The surface this nanobody covers is a largely hydrophobic helix face, together with the neighbouring loop and strand residues, on a GST N-terminal domain-containing protein from Gammaproteobacteria. All the structures and binding outcomes here are computed, not measured.

Target sequence: MSAKNLNDVQLYYFNTCPYCIKVLLSIKMMGLEFEHKNIHSSEIYKDELIEGGGKKQVPCLRIEENDSVRWLYESSDIIDYLQQRKG

Starting nanobody: QVQLQESGGGLVQPGGSLRLSCAASGFTSGDYVDNWVRQAPGEGREWVSSIDSRDGSTYYADSVKGRFTIARDNVKNTLYLLMDSLKSDDTAVYYCARLWFDYYTPNRVSVSWGQGTQVTVSS

Here is the predicted structure of the unmutated complex.
């Protein structure tokens, strides 16, 4: 089964975050591929999350929507959104 | 690549117990989190439990907290799920999965899946 590539979303996470693990597994189960940004590997990613989303909380999905960016928190909401994008 | 093989599933009465095993073989490049995931008939896959390879930290879905225990035997390279107080809602195919953070491909998260083992809780 070919993966579906998304170029308008990015996941902010870190490796040992329990809710991030749940989201990462869900992404793999859905066959989706898109950029993941580990906030413990780069201060740039952490700064992006704080400045854009307003809080240093993961998991968080950055969604590009036409002329704006949406910052979606809460693992269950992220999973629901991604299920809709999967089809 | 790591290969995973589950065993230990079966038919059990409500309130019963079961221990699932997941034998890992092959190489894993980087840190990893081992996981149990289940899929009930006609449903999507549901995360159950995780254990971190680095510090042994364990995590559980709310639906199984206090009833299930995840453990890992590093000598045998084997992951376990000890299931107690089983309910009909626990009926599912149980998969083990290794989620790893490849040392050589930064920011790439990879997964390997087992083939699954059936657990049926029936009165």
């Amino acid at each position: 089964m070919s993966a579906k590539n998304l170029n308008d979303v990015q996941l902010y996470y870190f490796n040992t975050c329990p809710y991030c693990i749940k989201v990462l597994l869900s992404i793999k189960m859905m066959g989706l591929e898109f950029e993941h940004k580990n906030i413990h590997s780069s201060e740039i990613y952490k700064d992006e999350l704080i400045e854009g989303g307003g809080k240093k909380q993961v998991p968080c999905l950055r969604i590009e929507e036409n002329d704006s960016v949406r910052w979606l928190y809460e693992s269950s909401d992220i999973i629901d959104y991604l299920q809709q994008r999967k089809g | 690549q790591v290969q995973l093989q589950e065993s230990g599933g079966g038919l059990v009465q409500p309130g019963g117990s079961l221990r699932l095993s997941c034998a890992a073989s092959g190489f894993t490049s980087g840190d990893y989190v081992d996981n149990w995931v289940r899929q009930a008939p006609g449903e999507g896959r549901e995360w159950v439990s995780s254990i971190d390879s680095r510090d042994g930290s364990t995590y559980y879905a709310d639906s199984v907290k206090g009833r299930f225990t995840i453990a890992r035997d590093n000598v045998k390279n084997t992951l376990y799920l000890l299931m107690d107080s089983l309910k009909s809602d626990d009926t599912a195919v149980y998969y083990c999965a290794r989620l790893w953070f490849d040392y050589y491909t930064p920011n790439r998260v990879s997964v390997s899946w087992g083939q699954g083992t059936q657990v049926t809780v029936s009165s």

Along the helix, the binder's Tyr59 rests on target Pro18, Val33 on Ile21, Asn35 on Leu25, and Leu99 on Leu24 and Leu25. From the binder's framework, Arg45 meets target Met29, and Trp113 meets Leu25 and Met29. In its CDR3, Phe101 covers target Tyr13 and Asn15, while Val109 and Val111 both reach target Lys28.

Each round makes one or more swaps in the parent sequence, meaning the best binder so far, and is judged against it.

## Round 1: V109L

Q: Would the V109L variant bind less well than the parent sequence?

A: Yes, it is predicted to bind less well. In CDR3, Val109 nestles against target Tyr13, Leu24 and His36, and its backbone hydrogen-bonds to Lys28. With leucine, no reliable binding pose emerges. The chemistry is similar, so the likely trouble is fitting a longer side chain into a snug site.

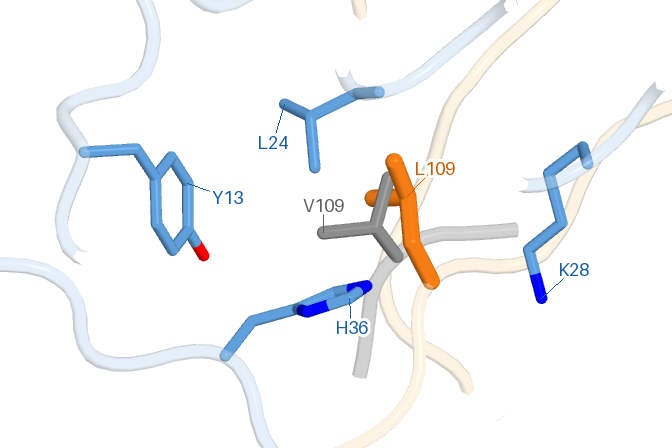
V109L beside target Tyr13, Leu24, Lys28 and His36, with the old side chain gray, the new one orange and target residues blue. Dashes in these pictures mark polar contacts in a single prediction; a bond that most other predictions lack is treated as absent in the text.

## Round 2: Y59F

Q: Gain, loss or no change from Y59F?

A: No real change is predicted. Either ring at this CDR2 position lies against target Pro18, suggesting that the tyrosine hydroxyl adds little. The parent sequence stays.

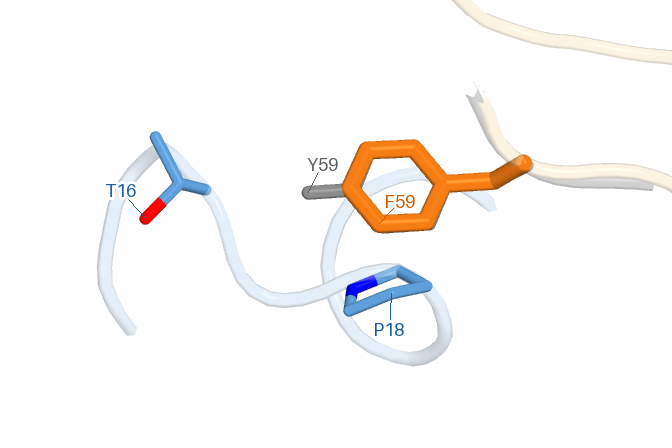
Y59F with target Thr16 and Pro18.

## Round 3: N35M/L99Y/N107I

Q: Could you tell me whether N35M/L99Y/N107I loses or gains affinity?

A: It loses a great deal of predicted affinity, and cannot be placed with confidence. In the parent sequence, Asn35 (CDR1) and Leu99 (CDR3) share target Leu25, while Asn107 (CDR3) only grazes the surface. Larger side chains may crowd the helix, but no single swap can be blamed.

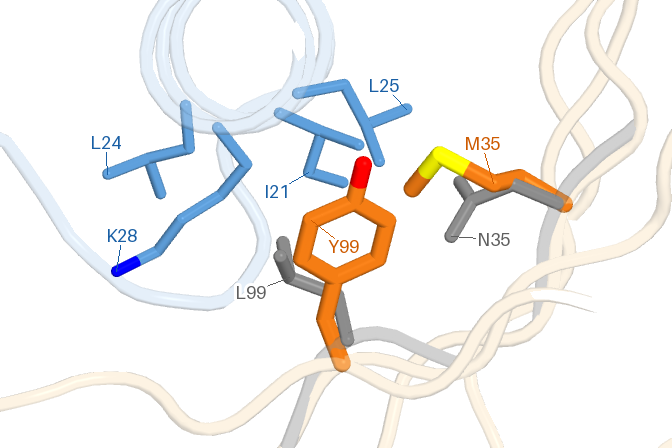
L99Y and N35M, laid onto the earlier pose, with target Ile21, Leu24, Leu25 and Lys28.

## Round 4: R54D/F101Y/N107G

Q: R54D/F101Y/N107G would impair recognition of the target. True?

A: Not true; modelled recognition stays steady. Binder Tyr101 keeps phenylalanine's contact with target Asn15 and hydrogen-bonds to its backbone, but stops packing against Tyr13, possibly an even trade. The binder's Arg54 and Asn107 have only faint contacts to lose. None of the swaps is kept.

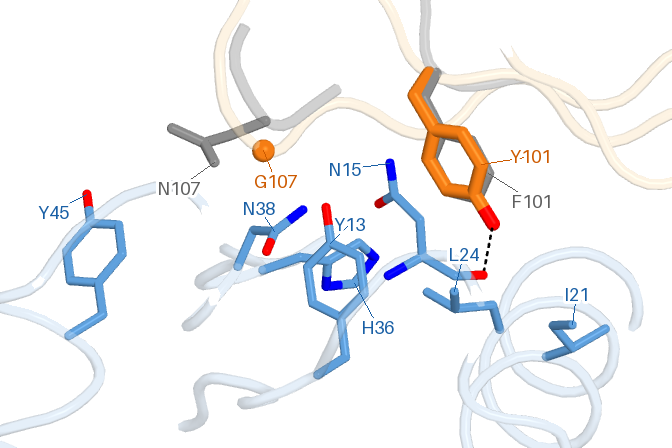
F101Y and N107G with target residues including Tyr13, Asn15, His36 and Asn38.

## Round 5: N35E

Q: Would N35E bind less well than the parent sequence?

A: Yes, far less well in the prediction. Binder Asn35 sits against target Leu25, and the glutamate variant finds no convincing pose. Burying a negative charge against a hydrophobic helix is probably costly.

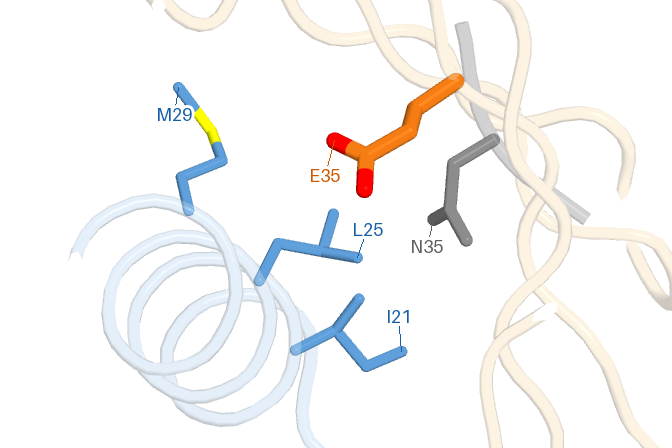
N35E with target Ile21, Leu25 and Met29.

## Round 6: R54K

Q: Gain, loss or no change from R54K?

A: Essentially no predicted change. Arg54 in CDR2 brushes target Asn15 and Thr16. Lysine keeps the positive charge but makes no lasting contact, so that light touch seems dispensable.

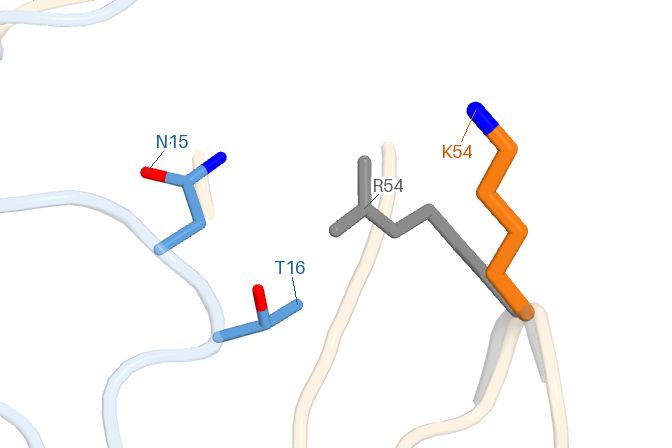
R54K with target Asn15 and Thr16.

## Round 7: F101H

Q: Does F101H lose or gain affinity against the parent sequence?

A: It loses predicted affinity. Binder Phe101's packing against target Tyr13 and Asn15 gives way to a hydrogen bond from histidine to Tyr13. Elsewhere, binder Asn107 picks up target Glu35 and a backbone hydrogen bond with His36, binder Arg108 reaches target Glu33, and binder Val33 leaves target Ile21. New contacts need not add up to a better interface.

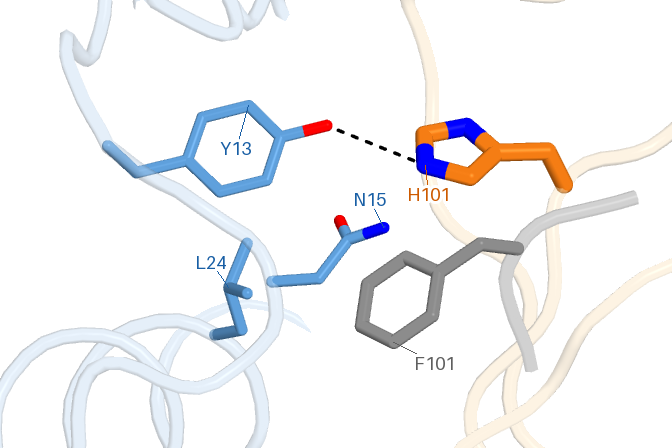
F101H with target Tyr13, Asn15 and Leu24.

## Round 8: S50D/Y59N/L99V

Q: S50D/Y59N/L99V would impair recognition. True?

A: True, predicted recognition suffers badly, and no dependable pose remains. In the parent sequence, Ser50 of CDR2 skims target Ile21, Tyr59 covers Pro18, and Leu99 covers Leu24 and Leu25. Adding charge while shrinking two packing side chains plausibly suits this greasy helix poorly, though the effects cannot be separated.

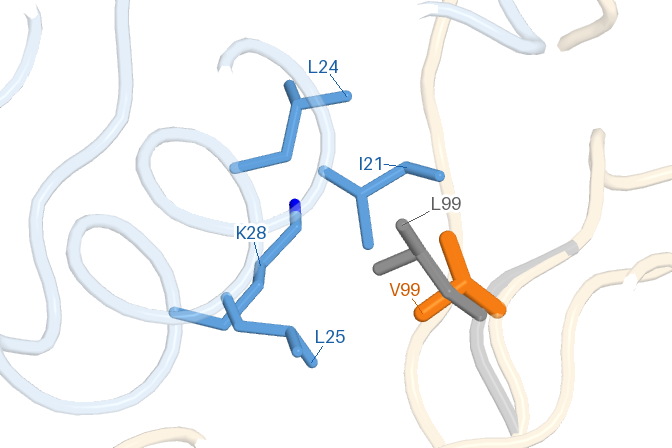
L99V, laid onto the earlier pose, with target Ile21, Leu24, Leu25 and Lys28.

## Round 9: A97F

Q: Would the A97F variant bind less well?

A: Yes, weaker binding is predicted. Ala97, at the base of CDR3, hardly reaches target Leu25. Phenylalanine packs against it, and binder Phe101 gains target Leu24. These added contacts do not explain the loss, though crowding is possible.

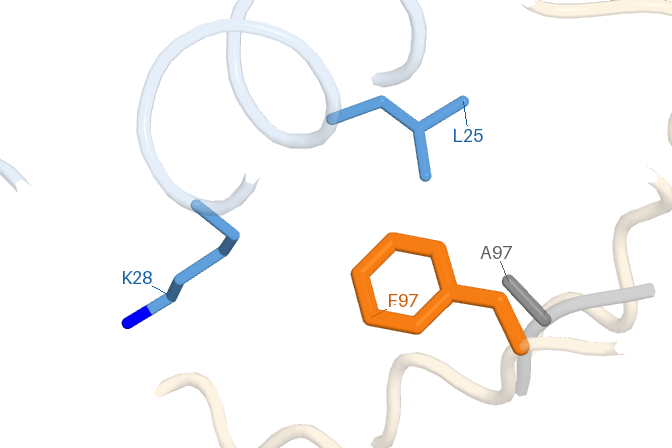
A97F with target Leu25 and Lys28.

## Round 10: R54T

Q: Gain, loss or no change from R54T?

A: No change to speak of in the prediction. Threonine drops both the binder arginine's charge and its glancing contact with target Asn15 and Thr16, and neither appears to be missed.

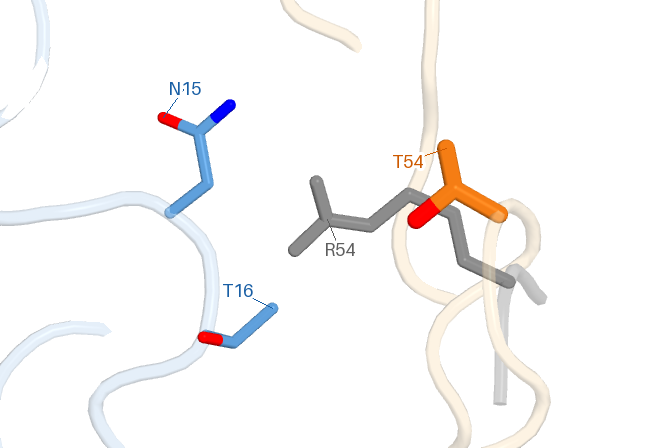
R54T with target Asn15 and Thr16.

## Round 11: F101E

Q: Can you tell me whether F101E loses or gains affinity?

A: Neither, as modelled. Binder Glu101 exchanges the ring's packing for hydrogen bonds to target Tyr13 and Asn38. Binder Asn107 gains contact with target Glu35 and hydrogen bonds with the His36 backbone and Tyr45, while binder Val33 loses target Ile21. Polar contacts can apparently stand in for the ring, though the contacts do not settle why histidine fares worse with a similar rearrangement. The parent sequence keeps Phe101.

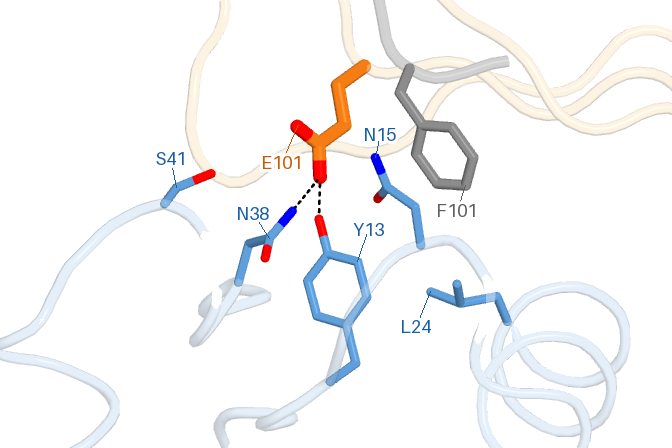
F101E with target Tyr13, Asn15, Leu24, Asn38 and Ser41.

## Round 12: D52Y/L99I/F101T

Q: D52Y/L99I/F101T would impair recognition. True?

A: True, according to the prediction. In CDR2, Tyr52 leans on target Asn15 and Thr16, where aspartate only grazes Thr16. Binder Ile99 keeps target Leu25 but trades Leu24 for Ile21, and binder Thr101 loses Asn15 and scarcely reaches Tyr13. The packing lost in CDR3 may outweigh what is gained.

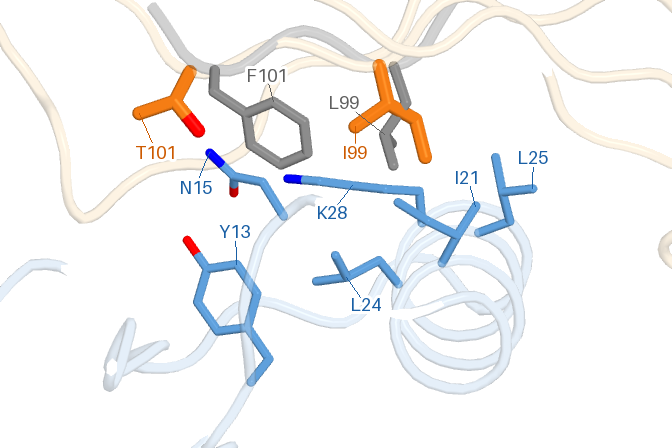
L99I and F101T with target residues including Tyr13, Ile21, Leu24 and Leu25.

## Round 13: N35F/D52L/V111E

Q: Would N35F/D52L/V111E bind less well than the parent sequence?

A: Yes, it is expected to bind far less well, and has no trustworthy pose. Before the swaps, binder Asn35 contacts target Leu25, Asp52 skims Thr16, and Val111 meets Lys28. Glutamate near a lysine looks attractive, but any benefit may be swamped by, for example, the bulky ring at binder position 35.

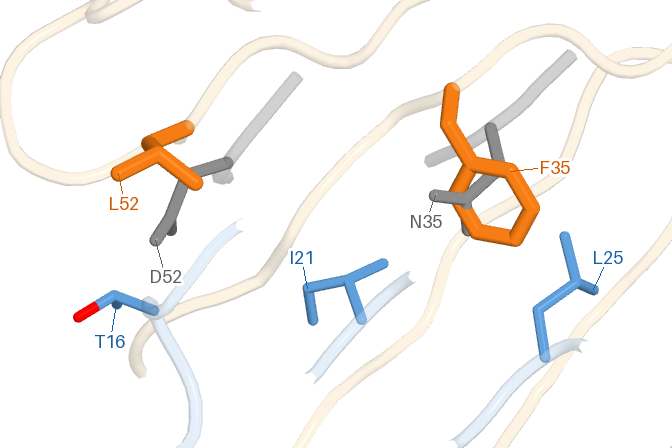
N35F and D52L with target Thr16, Ile21 and Leu25.

## Round 14: R54G

Q: Gain, loss or no change from R54G?

A: No appreciable change is computed. Glycine removes the binder side chain along with its faint contact with target Asn15 and Thr16, further evidence of a tolerant position. The starting design remains the parent sequence.

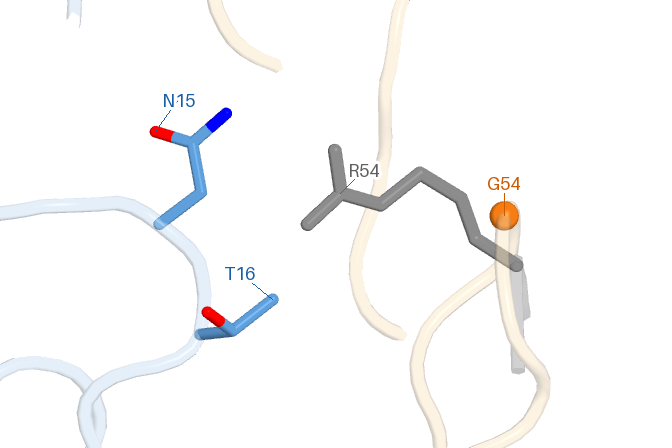
R54G with target Asn15 and Thr16.

## Round 15: D55G/Y59M/V111A

Q: Does D55G/Y59M/V111A lose or gain affinity?

A: It gains predicted affinity and becomes the parent sequence. Binder Met59 keeps tyrosine's contact with target Pro18 and adds Ile21. Binder Ala111 still meets target Lys28, and position 55 in CDR2 has no stable contact before or after. A flexible, hydrophobic methionine may follow the helix better than a flat ring, but the credit belongs to the three swaps together.

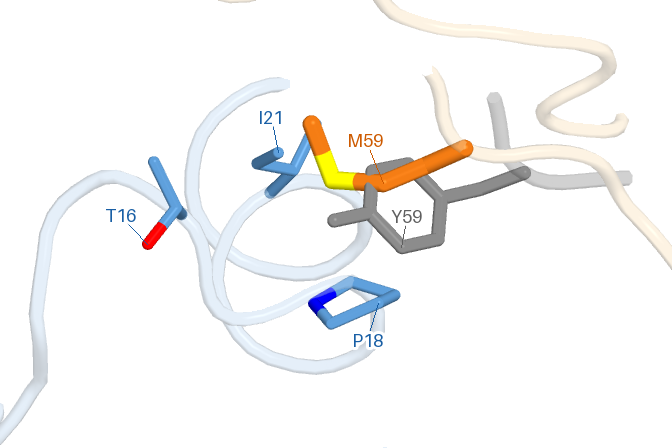
Y59M with target Thr16, Pro18 and Ile21.

## Round 16: D52T/L99V/N107F

Q: D52T/L99V/N107F would impair recognition. True?

A: True, the predicted damage is severe, leaving the pose uncertain. In the new parent sequence, binder Asn107 lies against target Glu35 and hydrogen-bonds with the His36 backbone and Tyr45, a polar arrangement that phenylalanine could disrupt. Binder Val99 may also be too short for target Leu24 and Leu25. Both variants carrying L99V fare badly, but neither isolates it, and D52T may contribute here.

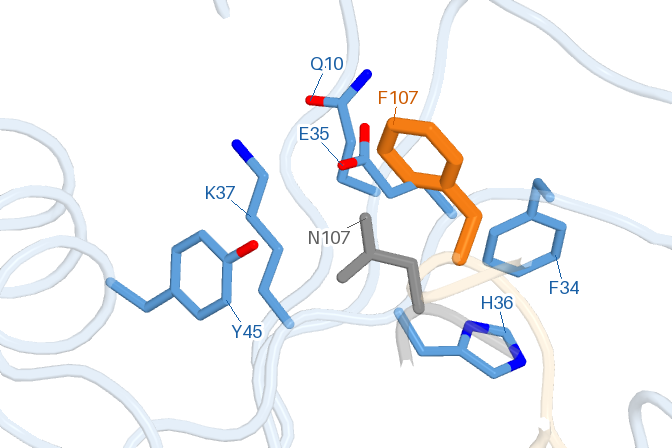
N107F, laid onto the earlier pose, with target residues including Glu35, His36 and Tyr45.

## Round 17: V33I

Q: Would V33I bind less well than the parent sequence?

A: No, it is predicted to bind about as well. Val33 in CDR1 packs against target Ile21, whereas isoleucine only brushes Asn15, Thr16 and Ile21. Binder Val109 also loses target Tyr13. These shifts seem to cost little, and valine stays.

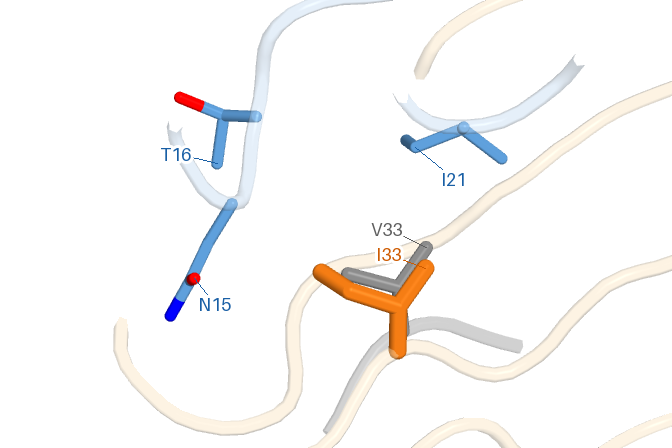
V33I with target Asn15, Thr16 and Ile21.

## Round 18: S57K

Q: Gain, loss or no change from S57K?

A: A predicted gain, and the swap joins the parent sequence. Ser57 in CDR2 makes no consistent contact, while lysine hydrogen-bonds to the backbone of target Thr16. Its length probably carries a hydrogen-bond donor to a carbonyl that serine cannot reach.

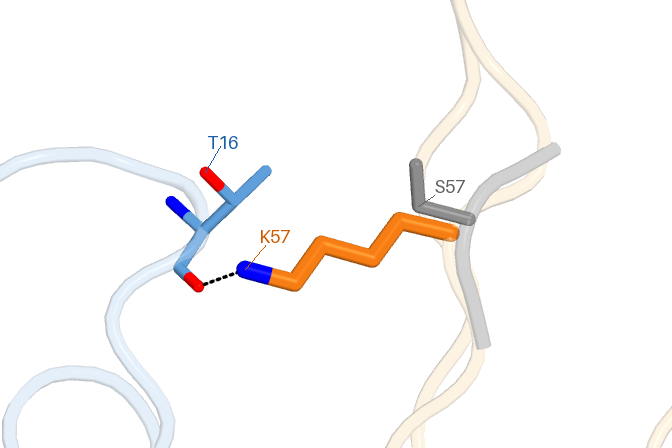
S57K with target Thr16.

## Round 19: Y104G

Q: Could you say whether Y104G loses or gains affinity?

A: It gains computed affinity and is kept. Neither residue at this CDR3 position holds a contact with the target. Its neighbour Tyr103, however, now hydrogen-bonds to target Asn15 and settles against Asn38 and Ser41, while binder Asn107 loses its backbone hydrogen bond with target His36. Glycine may give the loop the freedom to bring Tyr103 into place.

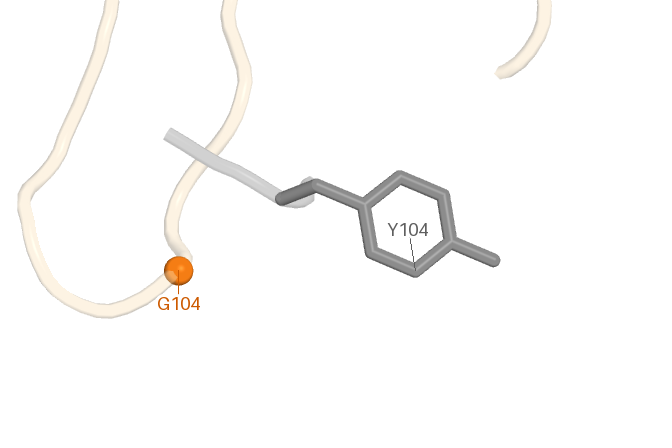
Y104G, with the old binder laid onto the new pose and no target residue near enough to draw.

## What the target wants

The best design carries D55G/S57K/Y59M/Y104G/V111A. It is predicted to bind far better than the start, with a confidently modelled interface.

Final sequence: QVQLQESGGGLVQPGGSLRLSCAASGFTSGDYVDNWVRQAPGEGREWVSSIDSRGGKTMYADSVKGRFTIARDNVKNTLYLLMDSLKSDDTAVYYCARLWFDYGTPNRVSASWGQGTQVTVSS

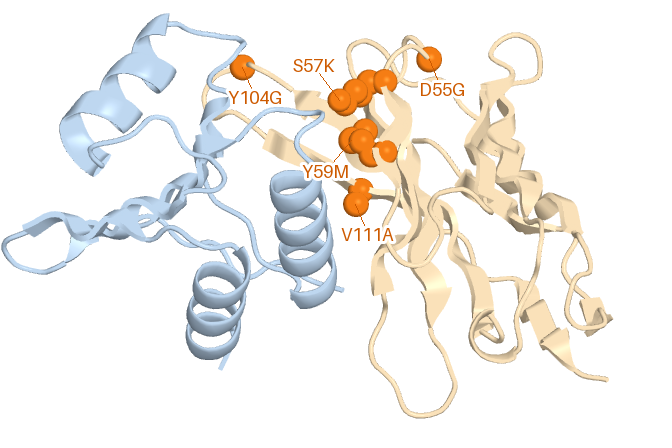
The whole final complex, with the target pale blue, the binder pale orange and side chains that differ from the start as orange spheres.

The predictions favor a close, uncharged fit over the target helix. Binder Asn35, Leu99 and Trp113 surround target Leu25, and binder Val109 sits among target Tyr13, Leu24, Lys28 and His36. The framework contributes too, with Arg45 on target Met29 and Trp47 on Pro18 and Lys22. Every variant that alters binder position 35, 99 or 109 fares worse, although position 99 never changes alone. Avoid glutamate at 35 and extra bulk at 97 or 109.

Around that core, the predictions favor reach in CDR2 and flexibility in CDR3. In the final model, the long binder Lys57 packs against target Thr16, and the hydrophobic Met59, which arrives together with Gly55 and Ala111, spans target Thr16, Pro18 and Ile21. Binder Gly104 appears to help by letting Tyr103 engage target Asn15, Asn38 and Ser41.

Binder position 101 does about equally well with phenylalanine or glutamate but worse with histidine, and position 54 accepts every residue tried. Overall, the predictions favor keeping the core side chains at their present size and chemistry, and adding contacts from the loops around target Asn15 and Thr16.